# Reading a Nanobody Interface on the Bacterial Protein HU, One Mutation at a Time

Target, DNA-binding protein HU from Furfurilactobacillus siliginis: MENKTTKKELVKQVATTTKVSQATTASIVNALLEQIGDELAAGRTVEIRRFGTFSAYTNKKRIVNNINGEQVTVPEHQLAKYRCGSGVREKLNK

Starting nanobody, the first parent sequence: QVQLQESGGGLVQSGGSLRLSCAASRNISSLFSMGWYRQAPGNQRELVASIYSNGNTLYVDSVKGRFTISRDIAENTVYLQMNSLNPEDTAVYYCKGVELGNGDLYDYWGKGTQVTVSS

Predicted structure:
Amino acid sequence: MENKTTKKELVKQVATTTKVSQATTASIVNALLEQIGDELAAGRTVEIRRFGTFSAYTNKKRIVNNINGEQVTVPEHQLAKYRCGSGVREKLNK
Amino acid sequence: QVQLQESGGGLVQSGGSLRLSCAASRNISSLFSMGWYRQAPGNQRELVASIYSNGNTLYVDSVKGRFTISRDIAENTVYLQMNSLNPEDTAVYYCKGVELGNGDLYDYWGKGTQVTVSS
């Protein structure tokens, strides 16, 4: 059994704790995640104080050899990363 | 469901302008956001600009000051005014709409319109 918590499970927990309907809570969570994606795509850093920072970075164009020894170009592309903040770091190390 | 139809693409010389339109099949004021994406050959589809239900806009740096996203709620249409075009702007431009449901999120995409900027 995989040890993971899904967005649906998080929404249920948050909704119950805050006494907000699950439907409303899901809508707000979805909007927040969509907005974070938009900001990253626009080249901005998203900072959530104490939780952490999301940023995008660019992997430069590379020429690599495939399994046949032929040179193949891996085009420049963007990736996202998360750097945890102090609040999360404390939970992980206490 | 929302159907999106782009128009206004074409061939233009460097330094020129184009205005793209995206007609929606129903009320765009009910959408969380609408936006424009583009995809050049060999590249991933990338964000160009977004407009949100409150009227706020967001642009990627490469188009800031040259492109303007806007909307006409009465016509259910979103526009992208593209000025000072250069060959790097050559791509298929796609319209996207985002709808928030109670517990669901829906993305809608148009079929795209080609913009070609010659040097």

HU is a small bacterial protein that binds DNA and helps organise the chromosome. The nanobody is modelled against a helical surface of HU running from Ala23 to Ala42. Small residues (Ala23, Ser27, Ala31, Ala41, Ala42) leave room for side chains to pack, while Asn30 and Gln35 offer polar groups and Glu34, Asp38 and Glu39 bring negative charge. Arg44, in a nearby loop, is positive.

Three nanobody loops, CDR1, CDR2 and CDR3, face this surface, with help from the framework at Leu47. In the starting model, the binder's Lys96 forms a salt bridge with the target's Glu34. Residues are numbered sequentially along each chain, not by an antibody scheme.

Nothing here is measured: the structures are computed, and the effect of each mutation is inferred from how favourably a structure prediction model rates the resulting interface. Each design is compared with the parent sequence, meaning the best predicted binder so far.

## Leucine 58 to valine, with leucine 100 to methionine

Problem: Leu58 lies in CDR2 and Leu100 in CDR3. What happens if the first becomes smaller and the second becomes longer and more flexible?

Solution: This design is a much poorer predicted binder, so the parent sequence stays. In the parent, Leu58 packs against the target's Asp38, Glu39 and Ala42, and Leu100 against Asn30 and Ala31. The model finds no reliable placement for either new side chain. A change of size at two packed positions may be to blame, but the pair cannot be separated.

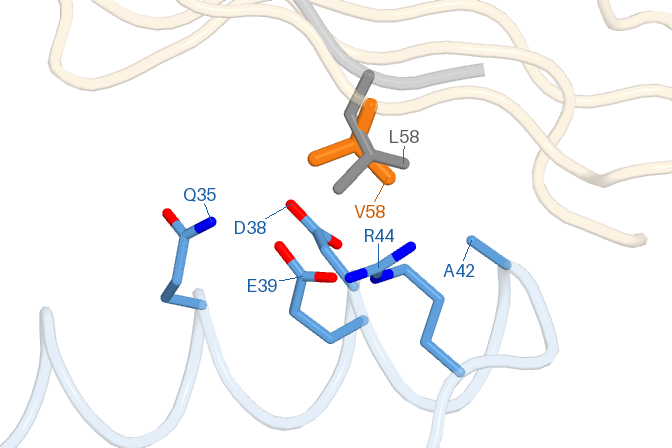
Leucine 58 to valine near the target's Gln35, Asp38, Glu39, Ala42 and Arg44, with the old side chain gray, the new one orange and the target's residues blue. Only one of the repeated predictions is pictured each time, with dashes for its possible hydrogen bonds; a bond that most other predictions lack is treated as absent in the text.

## Leucine 58 to phenylalanine, with glycine 101 to serine

Problem: Now Leu58 gives way to a larger aromatic residue, while Gly101 in CDR3 gains a small polar side chain. Can the interface take both?

Solution: It is again a much poorer predicted binder, and the parent sequence is kept. Leu58 starts out packed on Asp38, Glu39 and Ala42, and Gly101 offers a backbone hydrogen bond to the target's Ser27. Neither replacement gets a trustworthy position. The added bulk may fit badly, though which mutation matters more remains open.

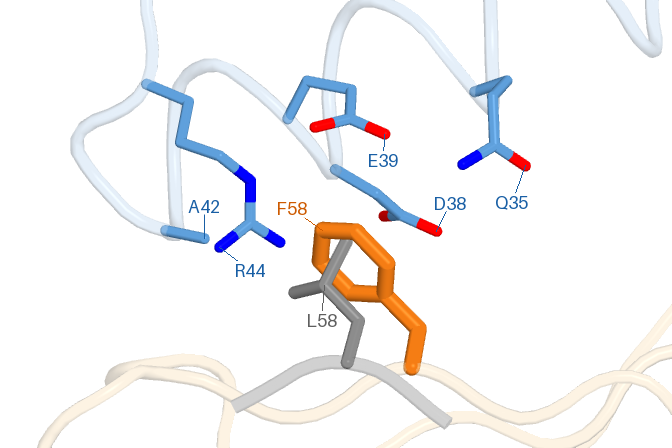
Leucine 58 to phenylalanine near the target's Gln35, Asp38, Glu39, Ala42 and Arg44.

## Aspartate 104 to glutamine

Problem: Asp104 is a charged CDR3 residue. Does it matter if a neutral, slightly longer side chain takes its place?

Solution: There is no clear change in predicted binding, and the parent sequence carries on. Asp104 only grazes the target's Asn30, and Gln104 does the same. Elsewhere, Asn102 no longer packs against Ala23. With so little contact at position 104, a small effect is unsurprising.

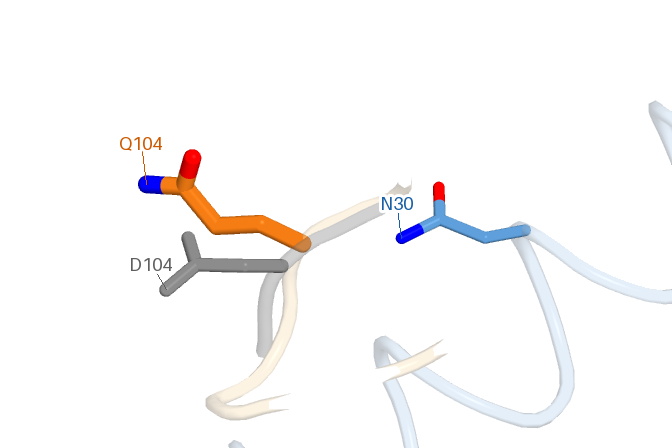
Aspartate 104 to glutamine beside the target's Asn30.

## Glycine 103 to leucine

Problem: Gly103, also in CDR3, has no side chain. Would a greasy one help on a surface rich in alanine?

Solution: This design is about as good a predicted binder as the parent sequence, which therefore stays. Gly103 lightly touches Ala23, Ala26 and Asn30; Leu103 packs against Ala23. At the same time, Asn102 loses its own packing on Ala23. The likely reading is an exchange, with one residue taking over a contact from another.

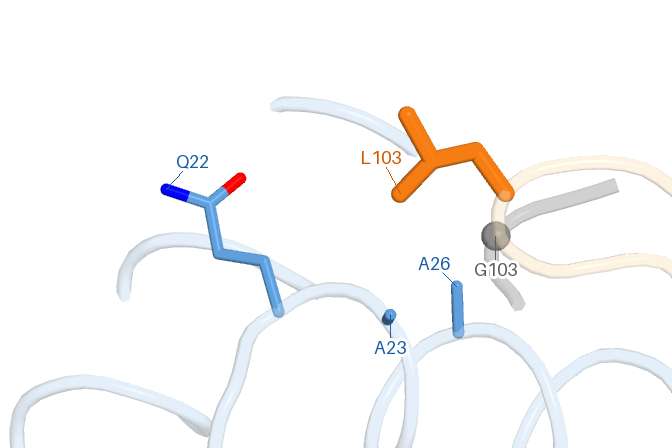
Glycine 103 to leucine near the target's Gln22, Ala23 and Ala26.

## Phenylalanine 32 to isoleucine

Problem: Phe32 is the aromatic residue that CDR1 presents to the target. Can a branched, non-aromatic side chain stand in for it?

Solution: The mutant is a poorer predicted binder, and the parent sequence holds. Phe32 packs against the target's Ala31 and Glu34, whereas Ile32 has no dependable modelled position. Since isoleucine is still hydrophobic, the loss suggests that the broad aromatic ring is useful here.

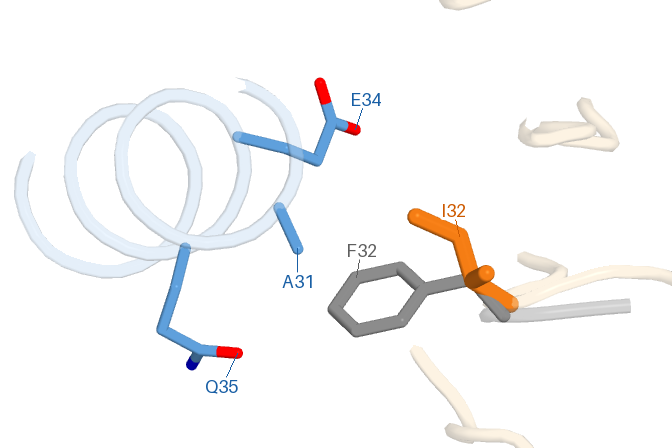
Phenylalanine 32 to isoleucine near the target's Ala31, Glu34 and Gln35.

## Leucine 105 to isoleucine

Problem: Leu105 sits late in CDR3. Isoleucine has the same size and greasiness but branches differently. Is that enough to matter?

Solution: Predicted binding is essentially unchanged, so the parent sequence remains. Both leucine and isoleucine pack against the target's Asn30, although Asn102 gives up its packing on Ala23. The mutation appears conservative enough to preserve the main contact at this position.

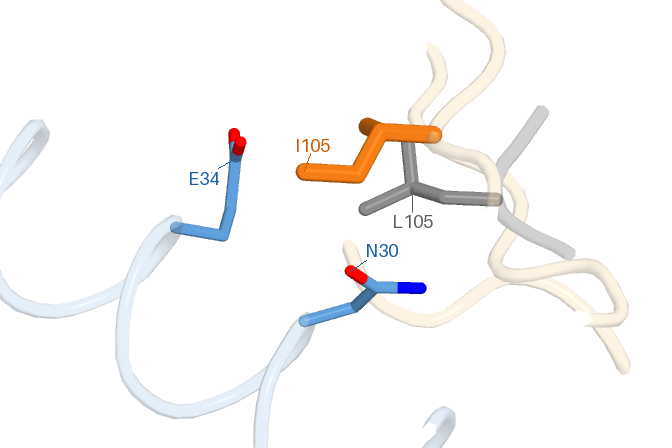
Leucine 105 to isoleucine near the target's Asn30 and Glu34.

## Phenylalanine 32 to leucine, with tyrosine 52 to valine

Problem: Two aromatic residues, one in CDR1 and one in CDR2, become aliphatic together. How much does the interface depend on them?

Solution: The double mutant is a much poorer predicted binder, and the parent sequence is retained. Phe32 packs on Ala31 and Glu34. Tyr52 packs on Gln35 and hydrogen-bonds to both Gln35 and Asp38. No firm placement emerges for Leu32 or Val52. Valine cannot make side-chain hydrogen bonds, which may contribute, but this design alone does not divide the damage.

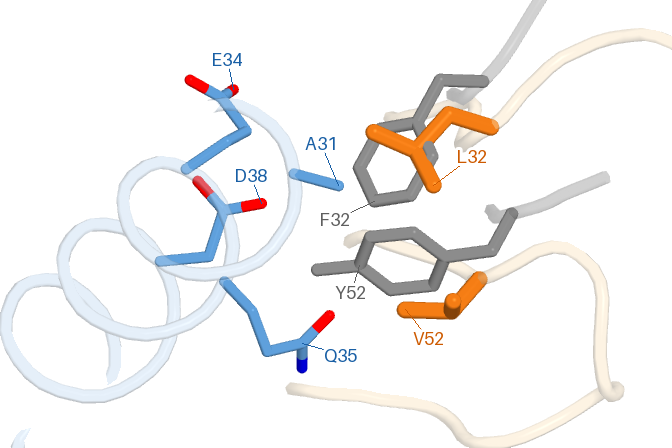
Phenylalanine 32 to leucine and tyrosine 52 to valine near the target's Ala31, Glu34, Gln35 and Asp38.

## Tyrosine 52 to glutamine

Problem: Here Tyr52 changes alone, to a side chain that is polar but not aromatic. Is hydrogen-bonding ability sufficient in CDR2?

Solution: Apparently not: this is a much poorer predicted binder, and the parent sequence stands. Tyr52 combines packing on Gln35 with hydrogen bonds to Gln35 and Asp38, while Gln52 is left without a confident position. Because glutamine can still hydrogen-bond, the result hints that the aromatic ring is needed as well.

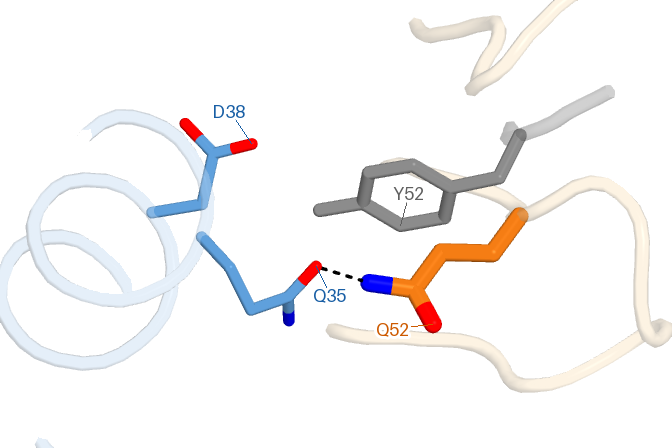
Tyrosine 52 to glutamine near the target's Gln35 and Asp38.

## Tyrosine 52 to valine, with asparagine 102 to histidine

Problem: Valine returns at position 52, now joined by a larger, ring-bearing residue at position 102 in CDR3. Does the new partner alter the picture?

Solution: It remains a much poorer predicted binder, so the parent sequence is unchanged. Tyr52's packing and hydrogen bonds are as before, and Asn102 packs against the target's Ala23. Neither Val52 nor His102 is placed with confidence. Losing tyrosine's ring and polar group is a plausible cause, but histidine's share is unknown.

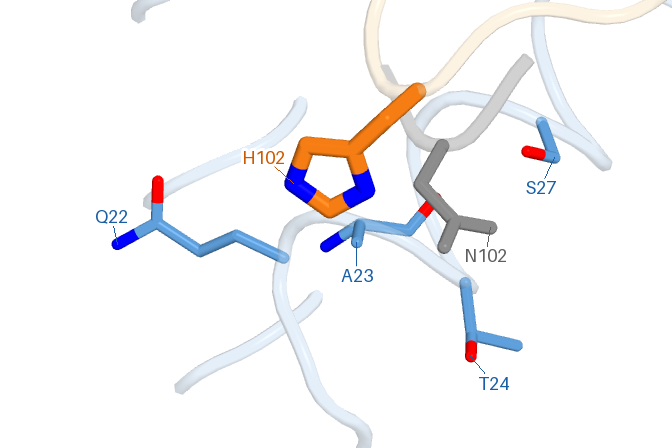
Asparagine 102 to histidine, laid onto the earlier design's pose, near the target's Gln22, Ala23, Thr24 and Ser27.

## Phenylalanine 32 to methionine, with leucine 100 to phenylalanine

Problem: The aromatic ring leaves CDR1 and another appears in CDR3. Can the two positions trade character?

Solution: This exchange gives a much poorer predicted binder, and the parent sequence continues. Phe32 packs on Ala31 and Glu34, and Leu100 on Asn30 and Ala31; the model commits to no position for Met32 or Phe100. A ring lost at one site and extra bulk at the other could each hurt, and the design does not say which dominates.

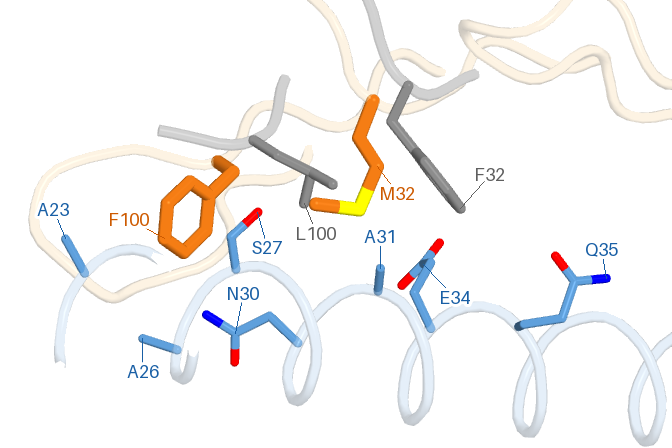
Phenylalanine 32 to methionine and leucine 100 to phenylalanine near the target's Ala23, Ala26, Ser27, Asn30, Ala31, Glu34 and Gln35.

## Leucine 100 to isoleucine

Problem: Position 100 now keeps its size and hydrophobic nature, and only the branching differs. Does so subtle a mutation register?

Solution: It does: the mutant is a better predicted binder and becomes the new parent sequence. Leu100 packs against Asn30 and Ala31, while Ile100 packs against both and also reaches Ser27. Since size and greasiness match, the side chain's shape is the likeliest source of the gain.

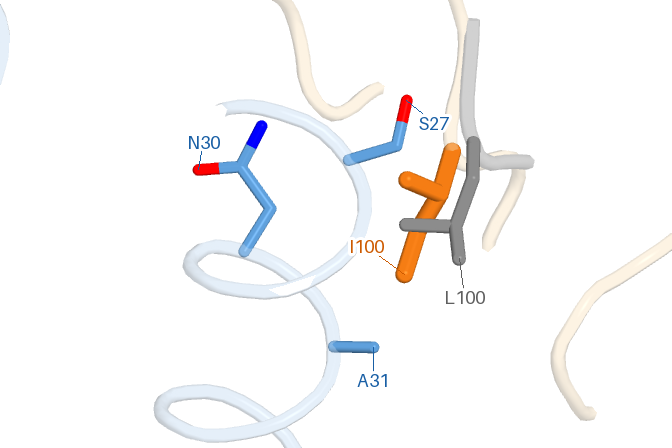
Leucine 100 to isoleucine near the target's Ser27, Asn30 and Ala31.

## Phenylalanine 32 to tyrosine, with isoleucine 100 to valine

Problem: In CDR1 the ring stays but gains a hydroxyl group; in CDR3 the new isoleucine is trimmed to valine. What does the pair do?

Solution: Together they make a better predicted binder, which is carried forward as the parent sequence. Tyr32 keeps Phe32's packing on Ala31 and Glu34 and adds a hydrogen bond to Gln35. Val100 still packs on Asn30 and Ala31; Ile100's packing on Ser27 gives way to a backbone hydrogen bond to that residue. Tyrosine's added polarity suits Gln35, but the credit cannot be divided between the two mutations.

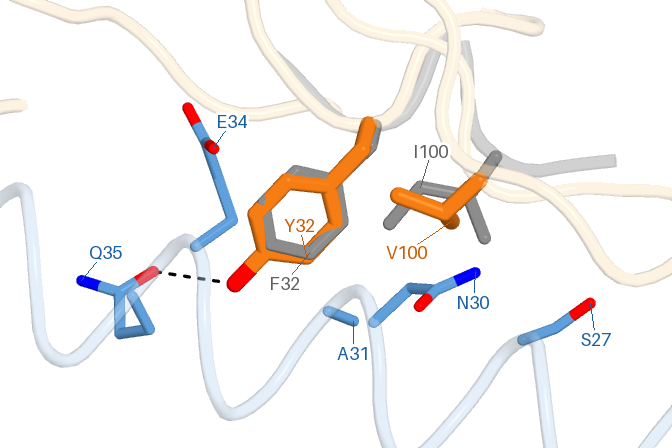
Phenylalanine 32 to tyrosine and isoleucine 100 to valine near the target's Ser27, Asn30, Ala31, Glu34 and Gln35.

## Aspartate 104 to alanine

Problem: Back at position 104, the charged side chain is cut down to a methyl group. Does the interface notice?

Solution: Hardly: the design is on a par with the parent sequence as a predicted binder, and the parent is kept. Asp104 and Ala104 both make only slight contact with Asn30. The position probably lies too far to the side for its charge or size to count for much.

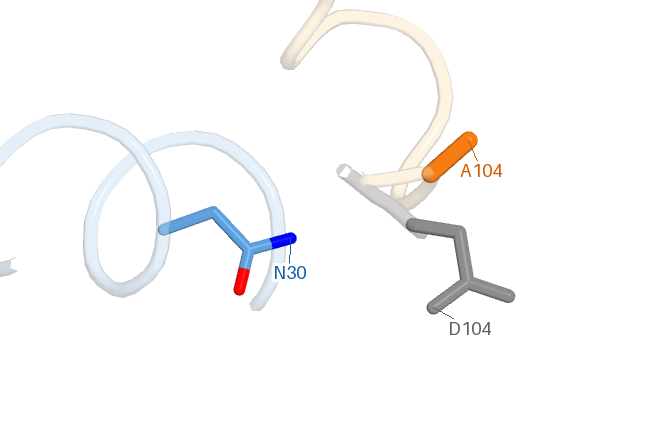
Aspartate 104 to alanine beside the target's Asn30.

## Serine 50 to histidine, with tyrosine 52 to arginine

Problem: CDR2 faces acidic residues on HU. Could a positive arginine at position 52, beside a larger residue at position 50, exploit them?

Solution: The result is a much poorer predicted binder, and the parent sequence stays in place. Ser50 only brushes Asp38, while Tyr52 packs on Gln35 and hydrogen-bonds to Gln35 and Asp38. His50 and Arg52 both lack a convincing modelled position. Charge attraction evidently does not rescue this pair; the loss of tyrosine's ring may be part of the reason.

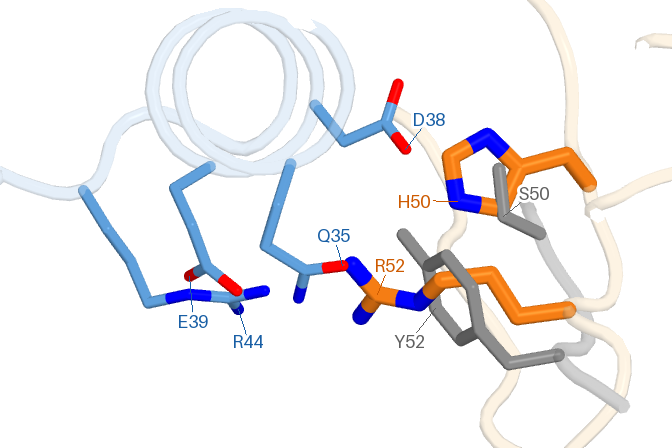
Serine 50 to histidine and tyrosine 52 to arginine near the target's Gln35, Asp38, Glu39 and Arg44.

## Aspartate 107 to tyrosine

Problem: Asp107, near the end of CDR3, is negatively charged. What follows when a neutral aromatic residue replaces it?

Solution: The mutant is a better predicted binder and becomes the parent sequence. Asp107 sits close to the target's Glu34, and like charges repel. Tyr107 instead packs against Glu34 and hydrogen-bonds to it, and Gly103 gains a backbone hydrogen bond to Ser27. Removing the repulsion while adding contact is a reasonable explanation.

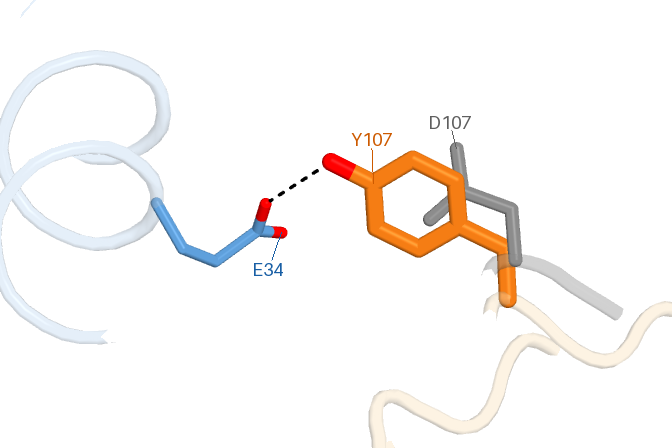
Aspartate 107 to tyrosine beside the target's Glu34.

## Valine 100 to isoleucine, with glycine 101 to arginine

Problem: Isoleucine returns at position 100, and its neighbour acquires a long, positive side chain. Does this add anything?

Solution: Predicted binding is about level, and the parent sequence is kept. Val100 packs on Asn30 and Ala31 with a backbone hydrogen bond to Ser27; Ile100 packs on all three but lacks that bond. Gly101's faint touch on Ser27 disappears, as Arg101 makes no lasting contact. Leu47 gains packing on Ala42, and Gly103 a backbone hydrogen bond to Asn30. Gains and losses may roughly cancel.

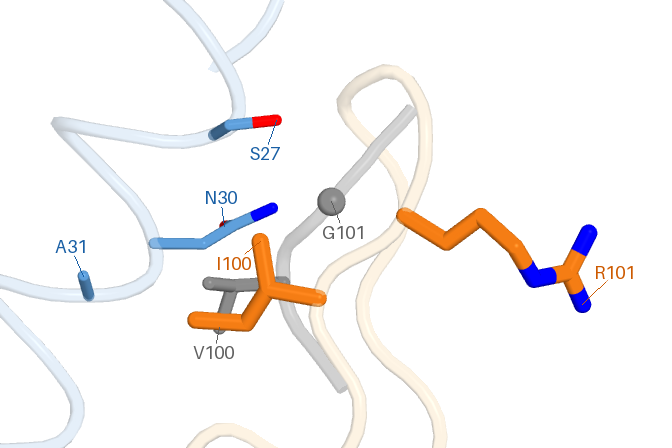
Valine 100 to isoleucine and glycine 101 to arginine near the target's Ser27, Asn30 and Ala31.

## Asparagine 102 to phenylalanine, with tyrosine 107 to asparagine

Problem: One CDR3 position gains a ring and another loses one. Does the balance hold?

Solution: It does not; this is a poorer predicted binder, and the parent sequence remains. Asn102 lightly touches Ala23 and Ser27, whereas Phe102 packs on Gln22 and Ala23. Tyr107's packing and hydrogen bond to Glu34 vanish, with Asn107 making no stable contact. Leu105 gains packing on Glu34, but Val100 and Gly103 lose their backbone hydrogen bonds to Ser27. The new packing seems not to repay these losses, though the two mutations are not tested apart.

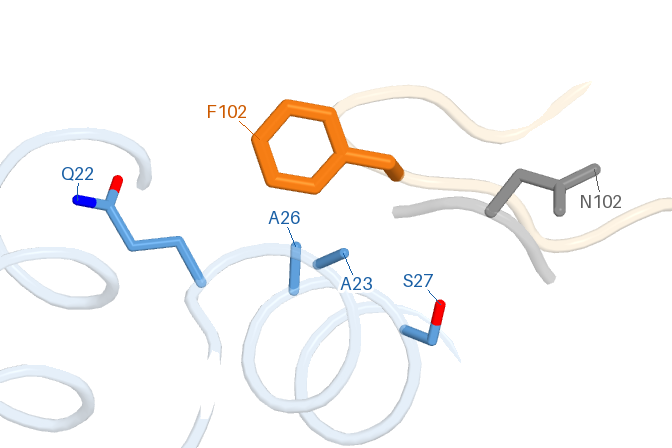
Asparagine 102 to phenylalanine near the target's Gln22, Ala23, Ala26 and Ser27.

## The best design and what this target wants

The best design carries tyrosine at 32, valine at 100 and tyrosine at 107: QVQLQESGGGLVQSGGSLRLSCAASRNISSLYSMGWYRQAPGNQRELVASIYSNGNTLYVDSVKGRFTISRDIAENTVYLQMNSLNPEDTAVYYCKGVEVGNGDLYYYWGKGTQVTVSS

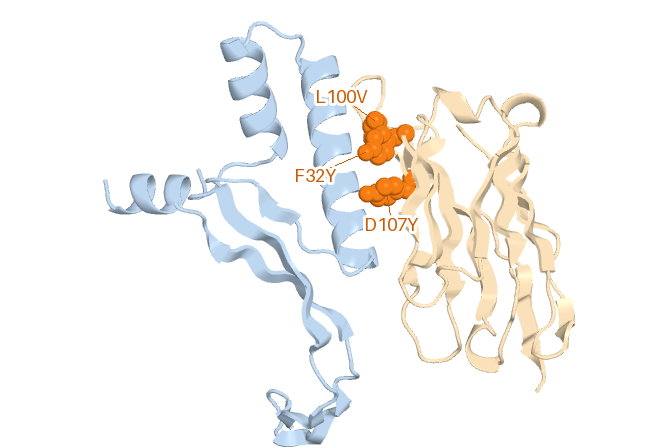
The whole final complex, with the target pale blue, the binder pale orange and the side chains that differ from the start shown as orange spheres.

It is a much better predicted binder than the starting nanobody, though the model is only moderately confident in the interface, and real binding is untested.

The predictions favor aromatic side chains with a polar group where the binder meets Gln35, Asp38 and Glu34. Position 52 is the clearest case: tyrosine packs and hydrogen-bonds there, and every design with valine, glutamine or arginine fares much worse, glutamine even on its own. Position 32 also favors a ring. Isoleucine alone is poorer, and tyrosine appears in an improved design, though alongside another mutation. At position 107, tyrosine is favored over aspartate, whose negative charge sits badly beside Glu34.

Position 100 favors a compact, branched hydrophobic residue against Asn30 and Ala31. Isoleucine improves on leucine, and valine does well in company; methionine and phenylalanine appear only in failing pairs. Leucine 58 is best left alone for now, since both replacements fail, but always with a partner. Lys96 keeps its salt bridge with Glu34 throughout the improvement from first design to best, and is never tested.

Positions 103, 104 and 105 tolerate the mutations tried and offer little gain. The main things to avoid are negative charge near Glu34, loss of the rings at 32 and 52, and the assumption that positive charge alone can replace a well-packed tyrosine.